User: The target is a ribosomal protein L14e domain-containing protein from Brassicaceae, possibly just one domain of it, and the binder is an antibody Fv.

Target: MGFKRYVEIGRVALVNYGEDHGKLVVIVDVVDQNRALVDAPDMERIQMNFKRLSLTDIVIDINRVPKKKALIEAMEKAGECCVM

Starting design: VH: QVQLKESGPGLVAPSQSLSITCTVSGFSITDRGVHWVRQPPGKGLEWLGVIFNNRPDIYNSALMSRVSISKDNSKSQVFLKMKSLQTDDTAMYYCARLLQEIREDGDGGDYWGQGTSVTVSS VL: QAVVTQESALTTSPGETVTLTCRSSTGAVADALDVNWVQEKPDHLFTGLIGGTTDRAPGVPARFSGSLIGDKAALTITGAQTEDEAIYFCALEDGDYYVFGGGTKLTVL

Predicted complex (target, then binder):
């Protein structure tokens, strides 16, 4: 029996395809049934299909759709450096 | 302001190699991938491959033995090379920036070069 | 390797709503990553219309919309204009692979 990883605000995910392949991003909102709003310190906030993402075990404590500064501070507080 | 412009040989003999240069302005090829697409006369589009920054090139599997893509970041140039050309390689060849999602900073949408015509004829 | 299938030709009239479809041979289009739509007008003028399956590119008229309908992707033109007469390609992102459909010739009469 293991933990189920849910899509939720603050979930950290790995991007598996496209221009952002290999980046770790944070889910900051759910746009619709197919897409999340994702962000990270070194990229612009974008909508991304969930199929591009592999969810990690890491969830950081943030509000929905936080300002970029608040996101970066929360990531640092969680013990993650500027690049996950 | 984003521009891509292809420059190629025009006419190539069968069994010879093709080299096309894509010159890019208005965005950094270290930040965005550049795709190659061709269109045979009177036909649809065929994707040839893409070059990204910091990851391996990806090619159309049907053509990967004959196609290579490279770039020179300092000159903002992307290169398509194809070997062993045959008459059915006659097409318009395009370089393009193809983005799947619209970016928040307004850097969204596709940009295509005007294309360069390549005719393979003996 | 996926084969992406589109209607070869469609005819509509100014003011009508028309829907172009895009189907993948490997299954439901929603199983792919994203679908883009590109318009080709005479003299090889390509304009990206839709990215991320649903998102209109900057400057594209609001009458163009992208969606998923069943197993297919769809480009809907609500209130077609005569200048919308063009060839429309869908492009399917399947993994890191990019696959174009055969294109739909839209005639507006």
């Amino acid at each position: 029996m293991g933990f189920k990883r849910y899509v939720e605000i603050g979930r950290v995910a790995l991007v598996n395809y496209g221009e952002d392949h290999g980046k770790l991003v944070v889910i900051v909102d759910v746009v619709d049934q197919n897409r999340a709003l994702v962000d990270a310190p070194d990229m612009e906030r974008i909508q991304m299909n969930f199929k591009r993402l592999s969810l990690t075990d890491i969830v950081i404590d943030i509000n929905r759709v936080p300002k970029k500064k608040a996101l970066i501070e929360a990531m640092e507080k969680a013990g993650e450096c500027c690049v996950m | 302001q984003v521009q891509l412009k292809e420059s190629g040989p025009g006419l190539v003999a069968p069994s010879q190699s093709l080299s096309i240069t894509c010159t890019v302005s208005g965005f950094s090829i270290t930040d965005r991938g550049v795709h190659w697409v061709r269109q045979p006369p009177g036909k649809g589009l065929e994707w040839l491959g893409v070059i990204f920054n910091n990851r391996p090139d990806i090619y159309n599997s049907a053509l990967m033995s004959r196609v290579s893509i490279s770039k020179d970041n300092s000159k903002s140039q992307v290169f398509l090379k194809m070997k062993s050309l045959q008459t059915d390689d006659t097409a318009m060849y395009y370089c393009a920036r193809l983005l799947q999602e619209i970016r928040e900073d307004g850097d969204g949408g596709d940009y295509w070069g005007q294309g360069t015509s390549v005719t393979v004829s003996s | 390797q996926a084969v992406v299938t589109q209607e070869s030709a469609l005819t509509t009239s100014p003011g009508e709503t028309v829907t172009l479809t895009c189907r993948s041979s490997t299954g439901a289009v929603a199983d792919a990553l994203d679908v883009n739509w590109v318009q080709e007008k005479p003299d090889h003028l390509f304009t990206g219309l839709i990215g991320g399956t649903t998102d209109r590119a900057p400057g594209v008229p609001a009458r163009f919309s992208g969606s998923l309908i069943g197993d297919k992707a769809a480009l809907t033109i609500t209130g077609a204009q005569t200048e919308d007469e063009a060839i429309y390609f869908c492009a399917l992102e399947d993994g890191d692979y990019y696959v174009f459909g055969g294109g739909t010739k839209l005639t507006v009469l």

Where do they meet?

Model: The site spans the target's Tyr17 to His21 loop, loop residues Asn34 and Glu44, strand residues Arg35 and Ile46 to Asn49, and helical Lys51 and Arg52. All structures and outcomes here come from computation, not measurement. Binder residues carry H: or L: for the heavy or light chain, target residues have no prefix, and numbering is sequential along each chain. Each round is compared with the incumbent, the best design so far.

User: What happens with H:Arg32 to Tyr and H:Phe52 to Arg?

Model: The pair is predicted to be damaging. H:Arg32 originally grazes Glu19, while H:Phe52 rests against Gly18 and Glu19. The variant cannot be placed reliably on the target, so its contacts offer no explanation.

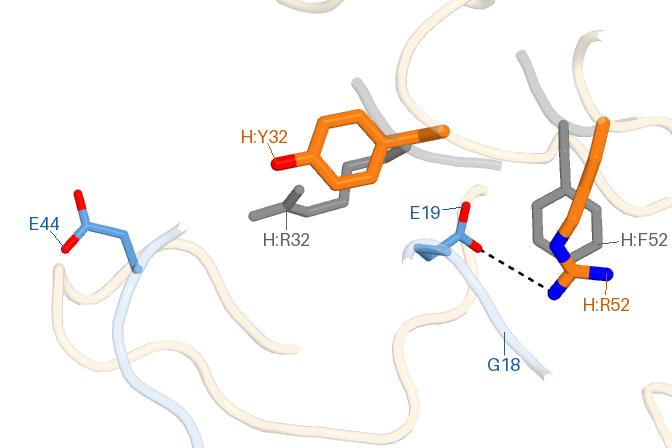
H:Phe52 to Arg and H:Arg32 to Tyr near Gly18, Glu19 and Glu44, with old side chains gray, new ones orange and target residues blue. Dashes in these pictures mark polar contacts in a single prediction; a bond that most other predictions lack is treated as absent in the text.

User: And H:Arg32 to Tyr with L:Asp31 to Tyr?

Model: This is computed to be strongly unfavorable. The original residues lightly touch Glu19 and Lys51, respectively. Both substitutions remove a charge opposite to its neighbor's, which may matter, but no dependable pose shows it.

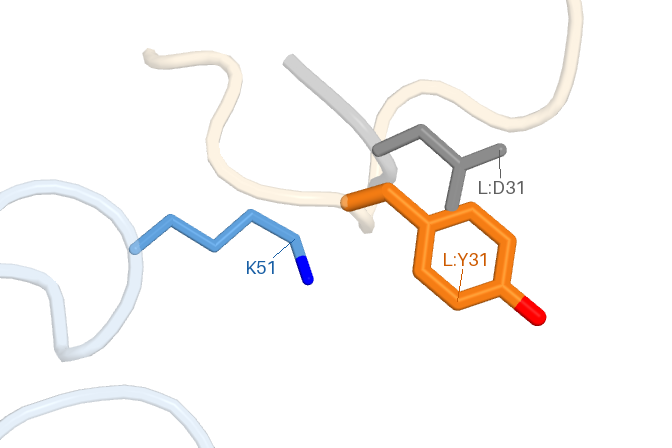
L:Asp31 to Tyr near Lys51, overlaid on the earlier pose.

User: What about H:Asp31 to Ser and H:Gln100 to Asn?

Model: Together they are predicted to be advantageous, and the variant becomes the incumbent. Position H:31 still only brushes Glu19, as H:100 does Arg52, but H:Leu99 now settles against Glu19. Removing a negative charge near that glutamate may ease repulsion, though neither substitution is tested alone.

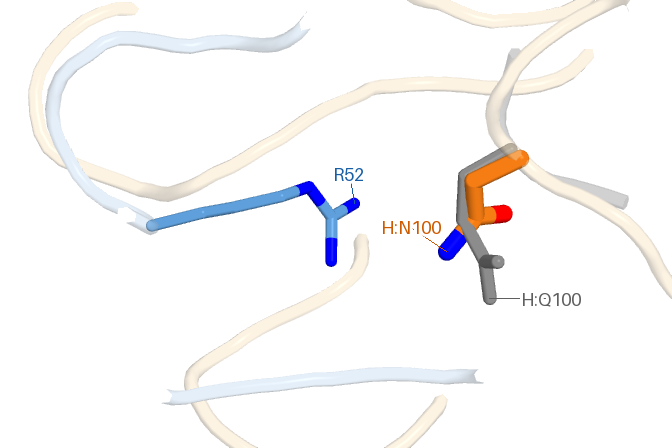
H:Gln100 to Asn beside Arg52.

User: How do H:Phe52 to Trp and L:Leu33 to Phe fare?

Model: They are predicted to be severely damaging. H:Phe52 lies against Gly18 and Glu19, while L:Leu33 nestles among Tyr17, Lys51 and Arg52, its backbone hydrogen-bonded to Asn49. Larger side chains might crowd these spots, but the variant has no trustworthy pose.

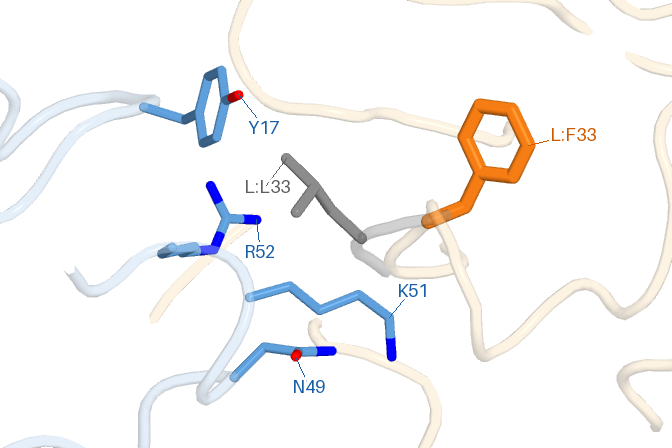
L:Leu33 to Phe among Tyr17, Asn49, Lys51 and Arg52, overlaid on the earlier pose.

User: Suppose H:Phe52 to Trp comes with L:Gly95 to Glu.

Model: That combination is computed to be unfavorable. The tryptophan only skims Gly18 and Glu19, where phenylalanine sits snugly. L:Glu95 hydrogen-bonds to and leans on Tyr17, which glycine hardly reaches, and packing appears between H:Arg32 and Glu19 and between L:Asp96 and Tyr17. The looser fit at H:52 may outweigh these gains.

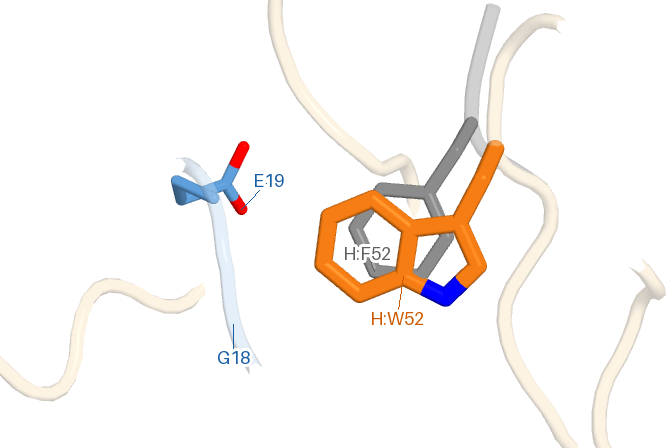
H:Phe52 to Trp beside Gly18 and Glu19.

User: What of L:Gly52 to Glu and L:Asp96 to Val?

Model: This round is predicted to be highly damaging. In the incumbent, L:Gly52 has only faint contact with Arg35, as L:Asp96 does with Tyr17 and Gly18. No reliable pose emerges. Glutamate would complement Arg35 in charge, but there may be little room for a side chain.

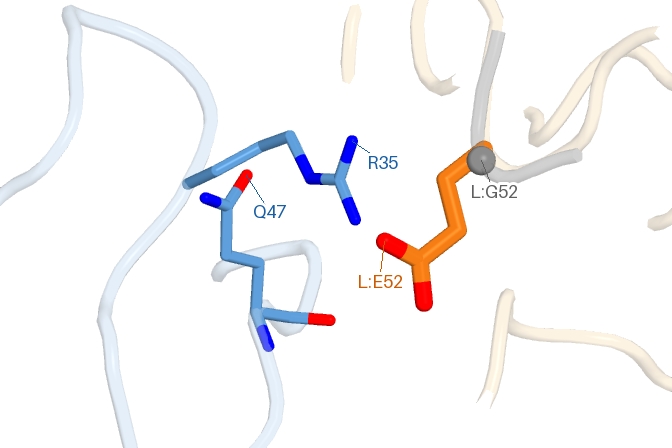
L:Gly52 to Glu near Arg35 and Gln47, overlaid on the earlier pose.

User: And H:Gly108 to Asp with L:Gly95 to Glu?

Model: The result is computed to be very unfavorable. H:Gly108 has no consistent target contact, and L:Gly95 just grazes Tyr17. The variant's placement is uncertain, and contacts do not explain the drop.

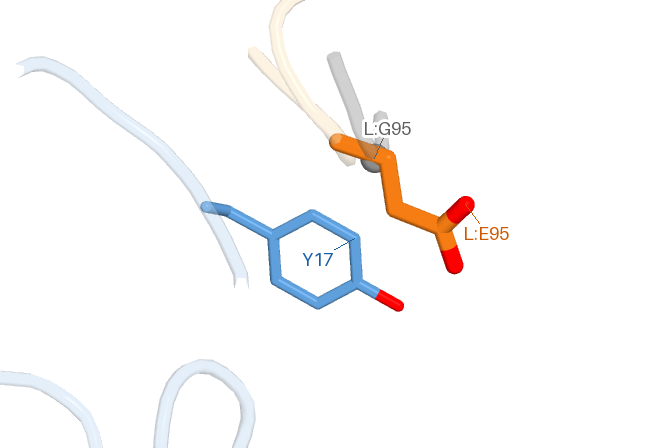
L:Gly95 to Glu beside Tyr17.

User: What do L:Asp31 to Glu and L:Gly52 to Lys do?

Model: They are predicted to be strongly damaging. The old residues brush Lys51 and Arg35, respectively, and the new ones cannot be located with confidence. Lysine could bring both crowding and charge repulsion near Arg35.

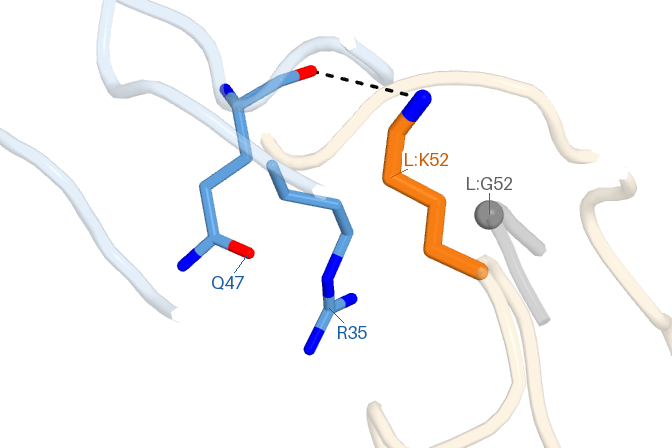
L:Gly52 to Lys near Arg35 and Gln47.

User: How about H:Asn100 to Lys and L:Gly52 to Asp?

Model: These are computed to be sharply unfavorable. Beforehand they lightly touch Arg52 and Arg35, respectively; afterward there is no dependable pose. Acidic and basic replacements of L:Gly52 fare alike, suggesting a need for glycine's size or backbone freedom, although each comes with another substitution.

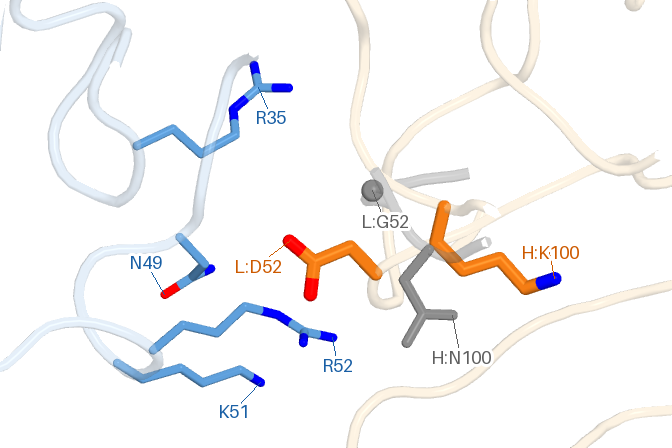
L:Gly52 to Asp and H:Asn100 to Lys with Arg35, Asn49, Lys51 and Arg52.

User: What follows from L:Ala32 to Gly and L:Gly95 to Glu?

Model: The pair is predicted to be highly advantageous, and both substitutions enter the incumbent. Where alanine merely grazes Lys51, L:Gly32 makes a backbone hydrogen bond to Asn49, perhaps because glycine lets the loop adjust. L:Glu95 turns a faint touch on Tyr17 into packing and a hydrogen bond, a natural pairing of carboxylate and phenol.

Elsewhere, H:Arg32 gains packing with Glu19, H:Glu101 with Met48 and L:Asp34 with Asn49, while H:Phe52 eases off Gly18 and Glu19, and L:Leu33 off Tyr17. Since L:Glu95 also appears in losing variants, any benefit seems to depend on its company.

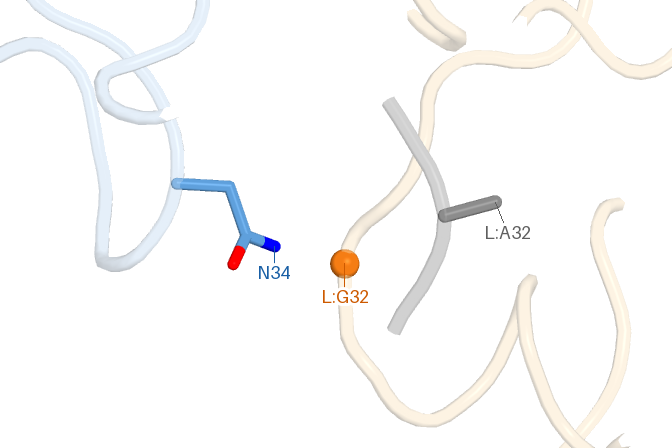
L:Ala32 to Gly with the target's Asn34, the old binder overlaid on the new pose.

User: What about H:Leu99 to Asp and L:Asp96 to Glu?

Model: This is computed to be strongly unfavorable. H:Asp99 largely gives up leucine's packing against Glu19 and puts a like charge nearby. L:Glu96 keeps aspartate's contact with Tyr17 and hydrogen bond to the Gly18 backbone, but loses its salt bridge with Arg52. H:Glu101 also leaves Met48, and a salt bridge gained between L:Asp55 and Arg35 apparently cannot compensate.

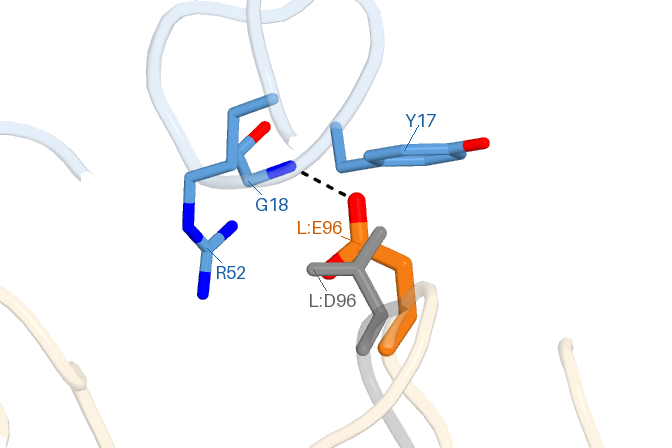
L:Asp96 to Glu with Tyr17, Gly18 and Arg52.

User: And H:Pro56 to Asn with H:Leu99 to Asp?

Model: That variant is predicted to be severely damaging. H:Pro56 makes no lasting target contact, whereas H:Leu99 rests on Glu19. Without a reliable new pose, repulsion from Glu19 and a loop loosened by losing proline remain guesses.

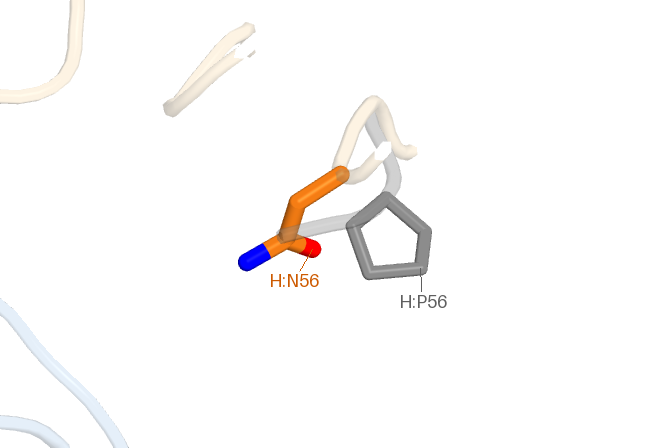
H:Pro56 to Asn overlaid on the earlier pose, with no target residue close enough to draw.

User: How does H:Phe52 to Trp do alongside L:Asp96 to Glu?

Model: The combination is computed to be very unfavorable. Here tryptophan presses against Gly18 and Glu19, which the incumbent's phenylalanine only skims. L:Glu96 again holds Tyr17 and Gly18 but drops the Arg52 salt bridge. The charge is unchanged, so the extra methylene may misplace the carboxylate.

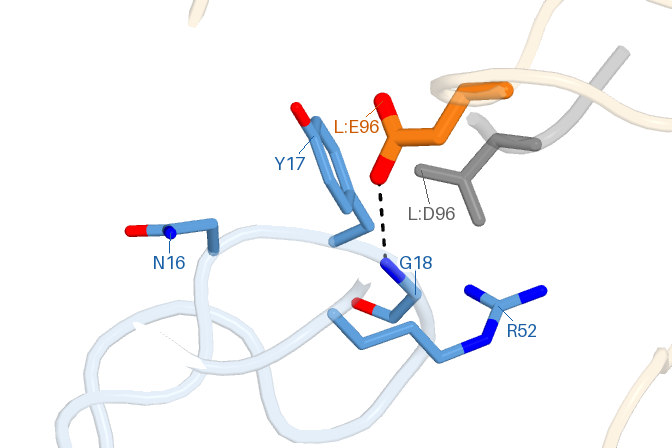
L:Asp96 to Glu with Asn16, Tyr17, Gly18 and Arg52.

User: What happens with H:Leu99 to Asp and H:Asp105 to Ser?

Model: They are predicted to be damaging. H:Asp105 sits against the like-charged Glu44, and serine replaces that contact with side-chain and backbone hydrogen bonds. However, H:Asp99 again scarcely reaches Glu19, and H:Glu101 leaves Met48 as L:Asp55 pairs with Arg35. The setback is smaller than in the other H:Asp99 rounds, so serine may help, but it is not isolated.

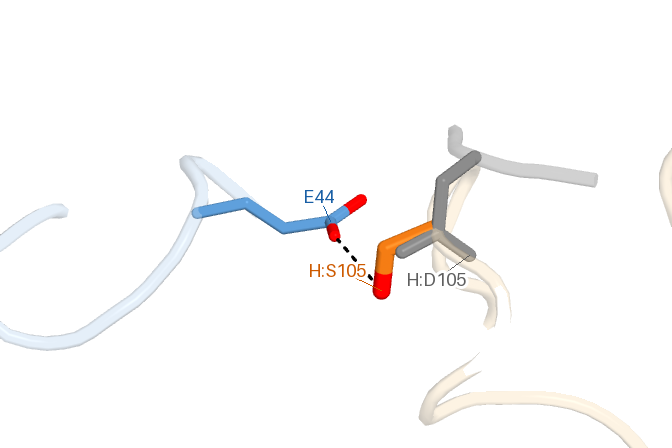
H:Asp105 to Ser beside Glu44.

User: What of L:Asp55 to Tyr and L:Asp96 to Ser?

Model: This round is computed to be highly unfavorable. L:Tyr55 loses aspartate's faint contacts with Arg35 and Gln47. L:Ser96 only brushes Tyr17 and Gly18, without the hydrogen bond or the Arg52 salt bridge, and L:Glu95 loses its hydrogen bond to Tyr17. H:Phe52 gains packing with Gly18 and H:Asn100 a backbone hydrogen bond to Arg35, but H:Glu101 nears the like-charged Asp20.

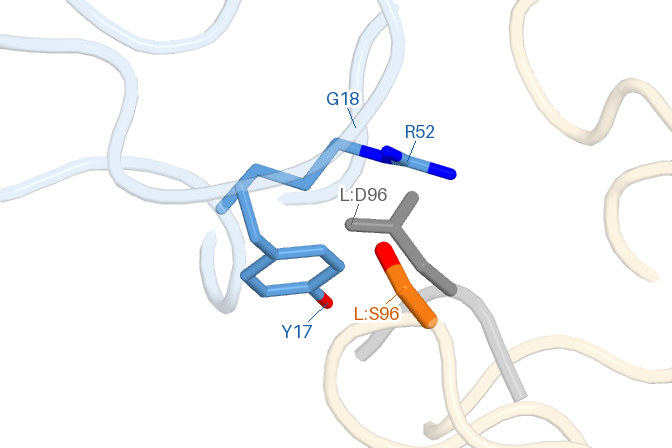
L:Asp96 to Ser with Tyr17, Gly18 and Arg52.

User: And L:Gly32 to Leu with L:Asp96 to Glu?

Model: Together they are predicted to be strongly damaging. Leucine forfeits the backbone hydrogen bond to Asn49, merely grazing it and Lys51, while L:Glu96 retains only a light touch on Tyr17. The L:Glu95 hydrogen bond and packing against Met48 and Asn49 also go. Despite gains such as a backbone hydrogen bond from L:Ala30 to Lys51, both light-chain loops seem less well seated.

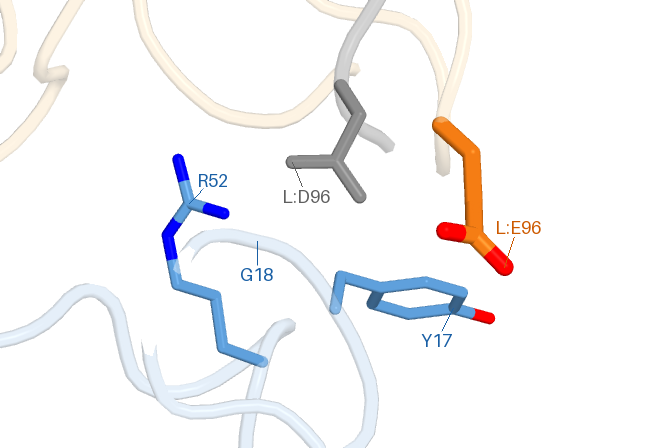
L:Asp96 to Glu near Tyr17, Gly18 and Arg52.

User: How about H:Arg55 to Gly and L:Asp96 to Gly?

Model: These are computed to be sharply unfavorable. Both original side chains hydrogen-bond to the Gly18 backbone, whereas the glycines just skim His21 and Tyr17, respectively. The L:Asp96 salt bridge, the L:Glu95 hydrogen bond and H:Arg32's packing vanish too. Renewed contacts from H:Phe52 and L:Asp55 seem a poor exchange for that polar network.

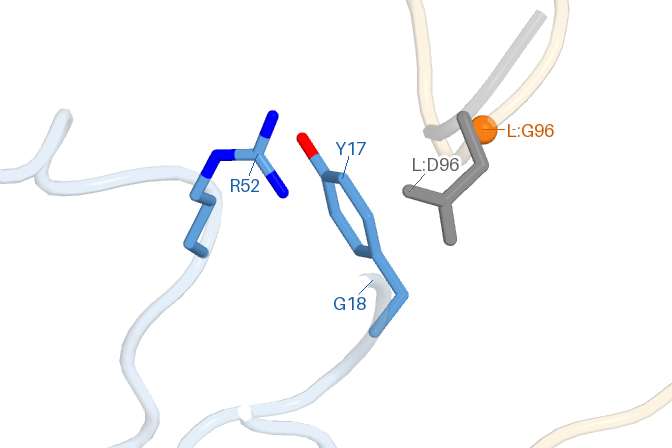
L:Asp96 to Gly with Tyr17, Gly18 and Arg52.

User: What do H:Arg32 to Gln and H:Arg103 to Glu do?

Model: They are predicted to be severely damaging. H:Arg32 lies against Glu19, and H:Arg103 forms a salt bridge with Asp20 while resting on Ile46. The variant has no trustworthy pose, but removing one positive charge and reversing another plausibly mismatches this acidic patch.

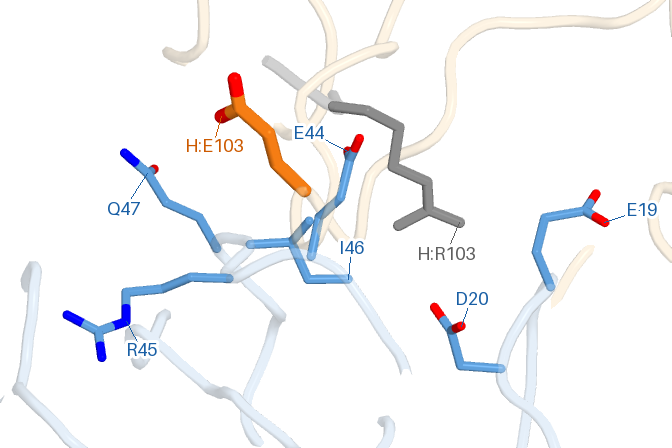
H:Arg103 to Glu near Glu19, Asp20, Glu44 and Ile46, overlaid on the earlier pose.

User: Which design is best overall?

Model: The incumbent from round ten, which is predicted to be far more favorable than the start. It carries H:Asp31 to Ser, H:Gln100 to Asn, L:Ala32 to Gly and L:Gly95 to Glu.

Final design: VH: QVQLKESGPGLVAPSQSLSITCTVSGFSITSRGVHWVRQPPGKGLEWLGVIFNNRPDIYNSALMSRVSISKDNSKSQVFLKMKSLQTDDTAMYYCARLLNEIREDGDGGDYWGQGTSVTVSS VL: QAVVTQESALTTSPGETVTLTCRSSTGAVADGLDVNWVQEKPDHLFTGLIGGTTDRAPGVPARFSGSLIGDKAALTITGAQTEDEAIYFCALEDEDYYVFGGGTKLTVL

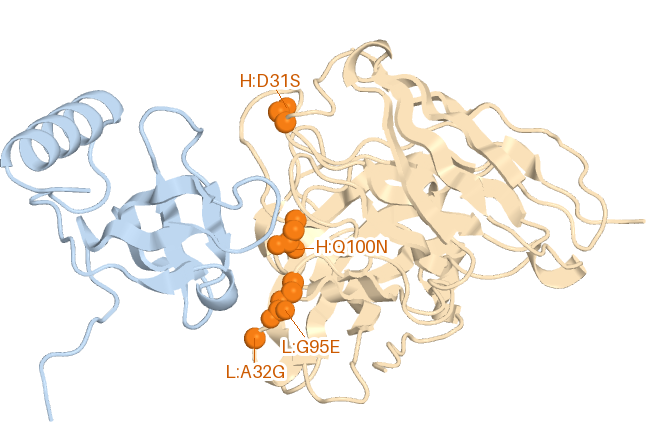
The whole final complex, with the target pale blue, the binder pale orange and side chains that differ from the start as orange spheres.

User: What does this target want from a binder?

Model: The predictions favor matching its acidic and basic patches separately. Around Glu19 and Asp20, they favor arginines at H:32, H:55 and H:103 for packing and polar contacts, a nonpolar leucine at H:99, and a backbone hydrogen bond from H:Gly33. Around Tyr17 and Arg52, they favor acids: glutamates at H:101, L:93 and L:95, and the shorter aspartate at L:96. Glycines at L:32 and L:52 offer backbone hydrogen bonds to Asn49 and Arg35, while L:Leu33 lies against Lys51.

They disfavor added negative charge near Glu19 and Asp20, extra bulk at L:32, L:33, L:52 or H:52, and every replacement tried for L:Asp96, even glutamate. Because all substitutions come in pairs, these preferences are inferences, best supported where the same loss recurs with different partners.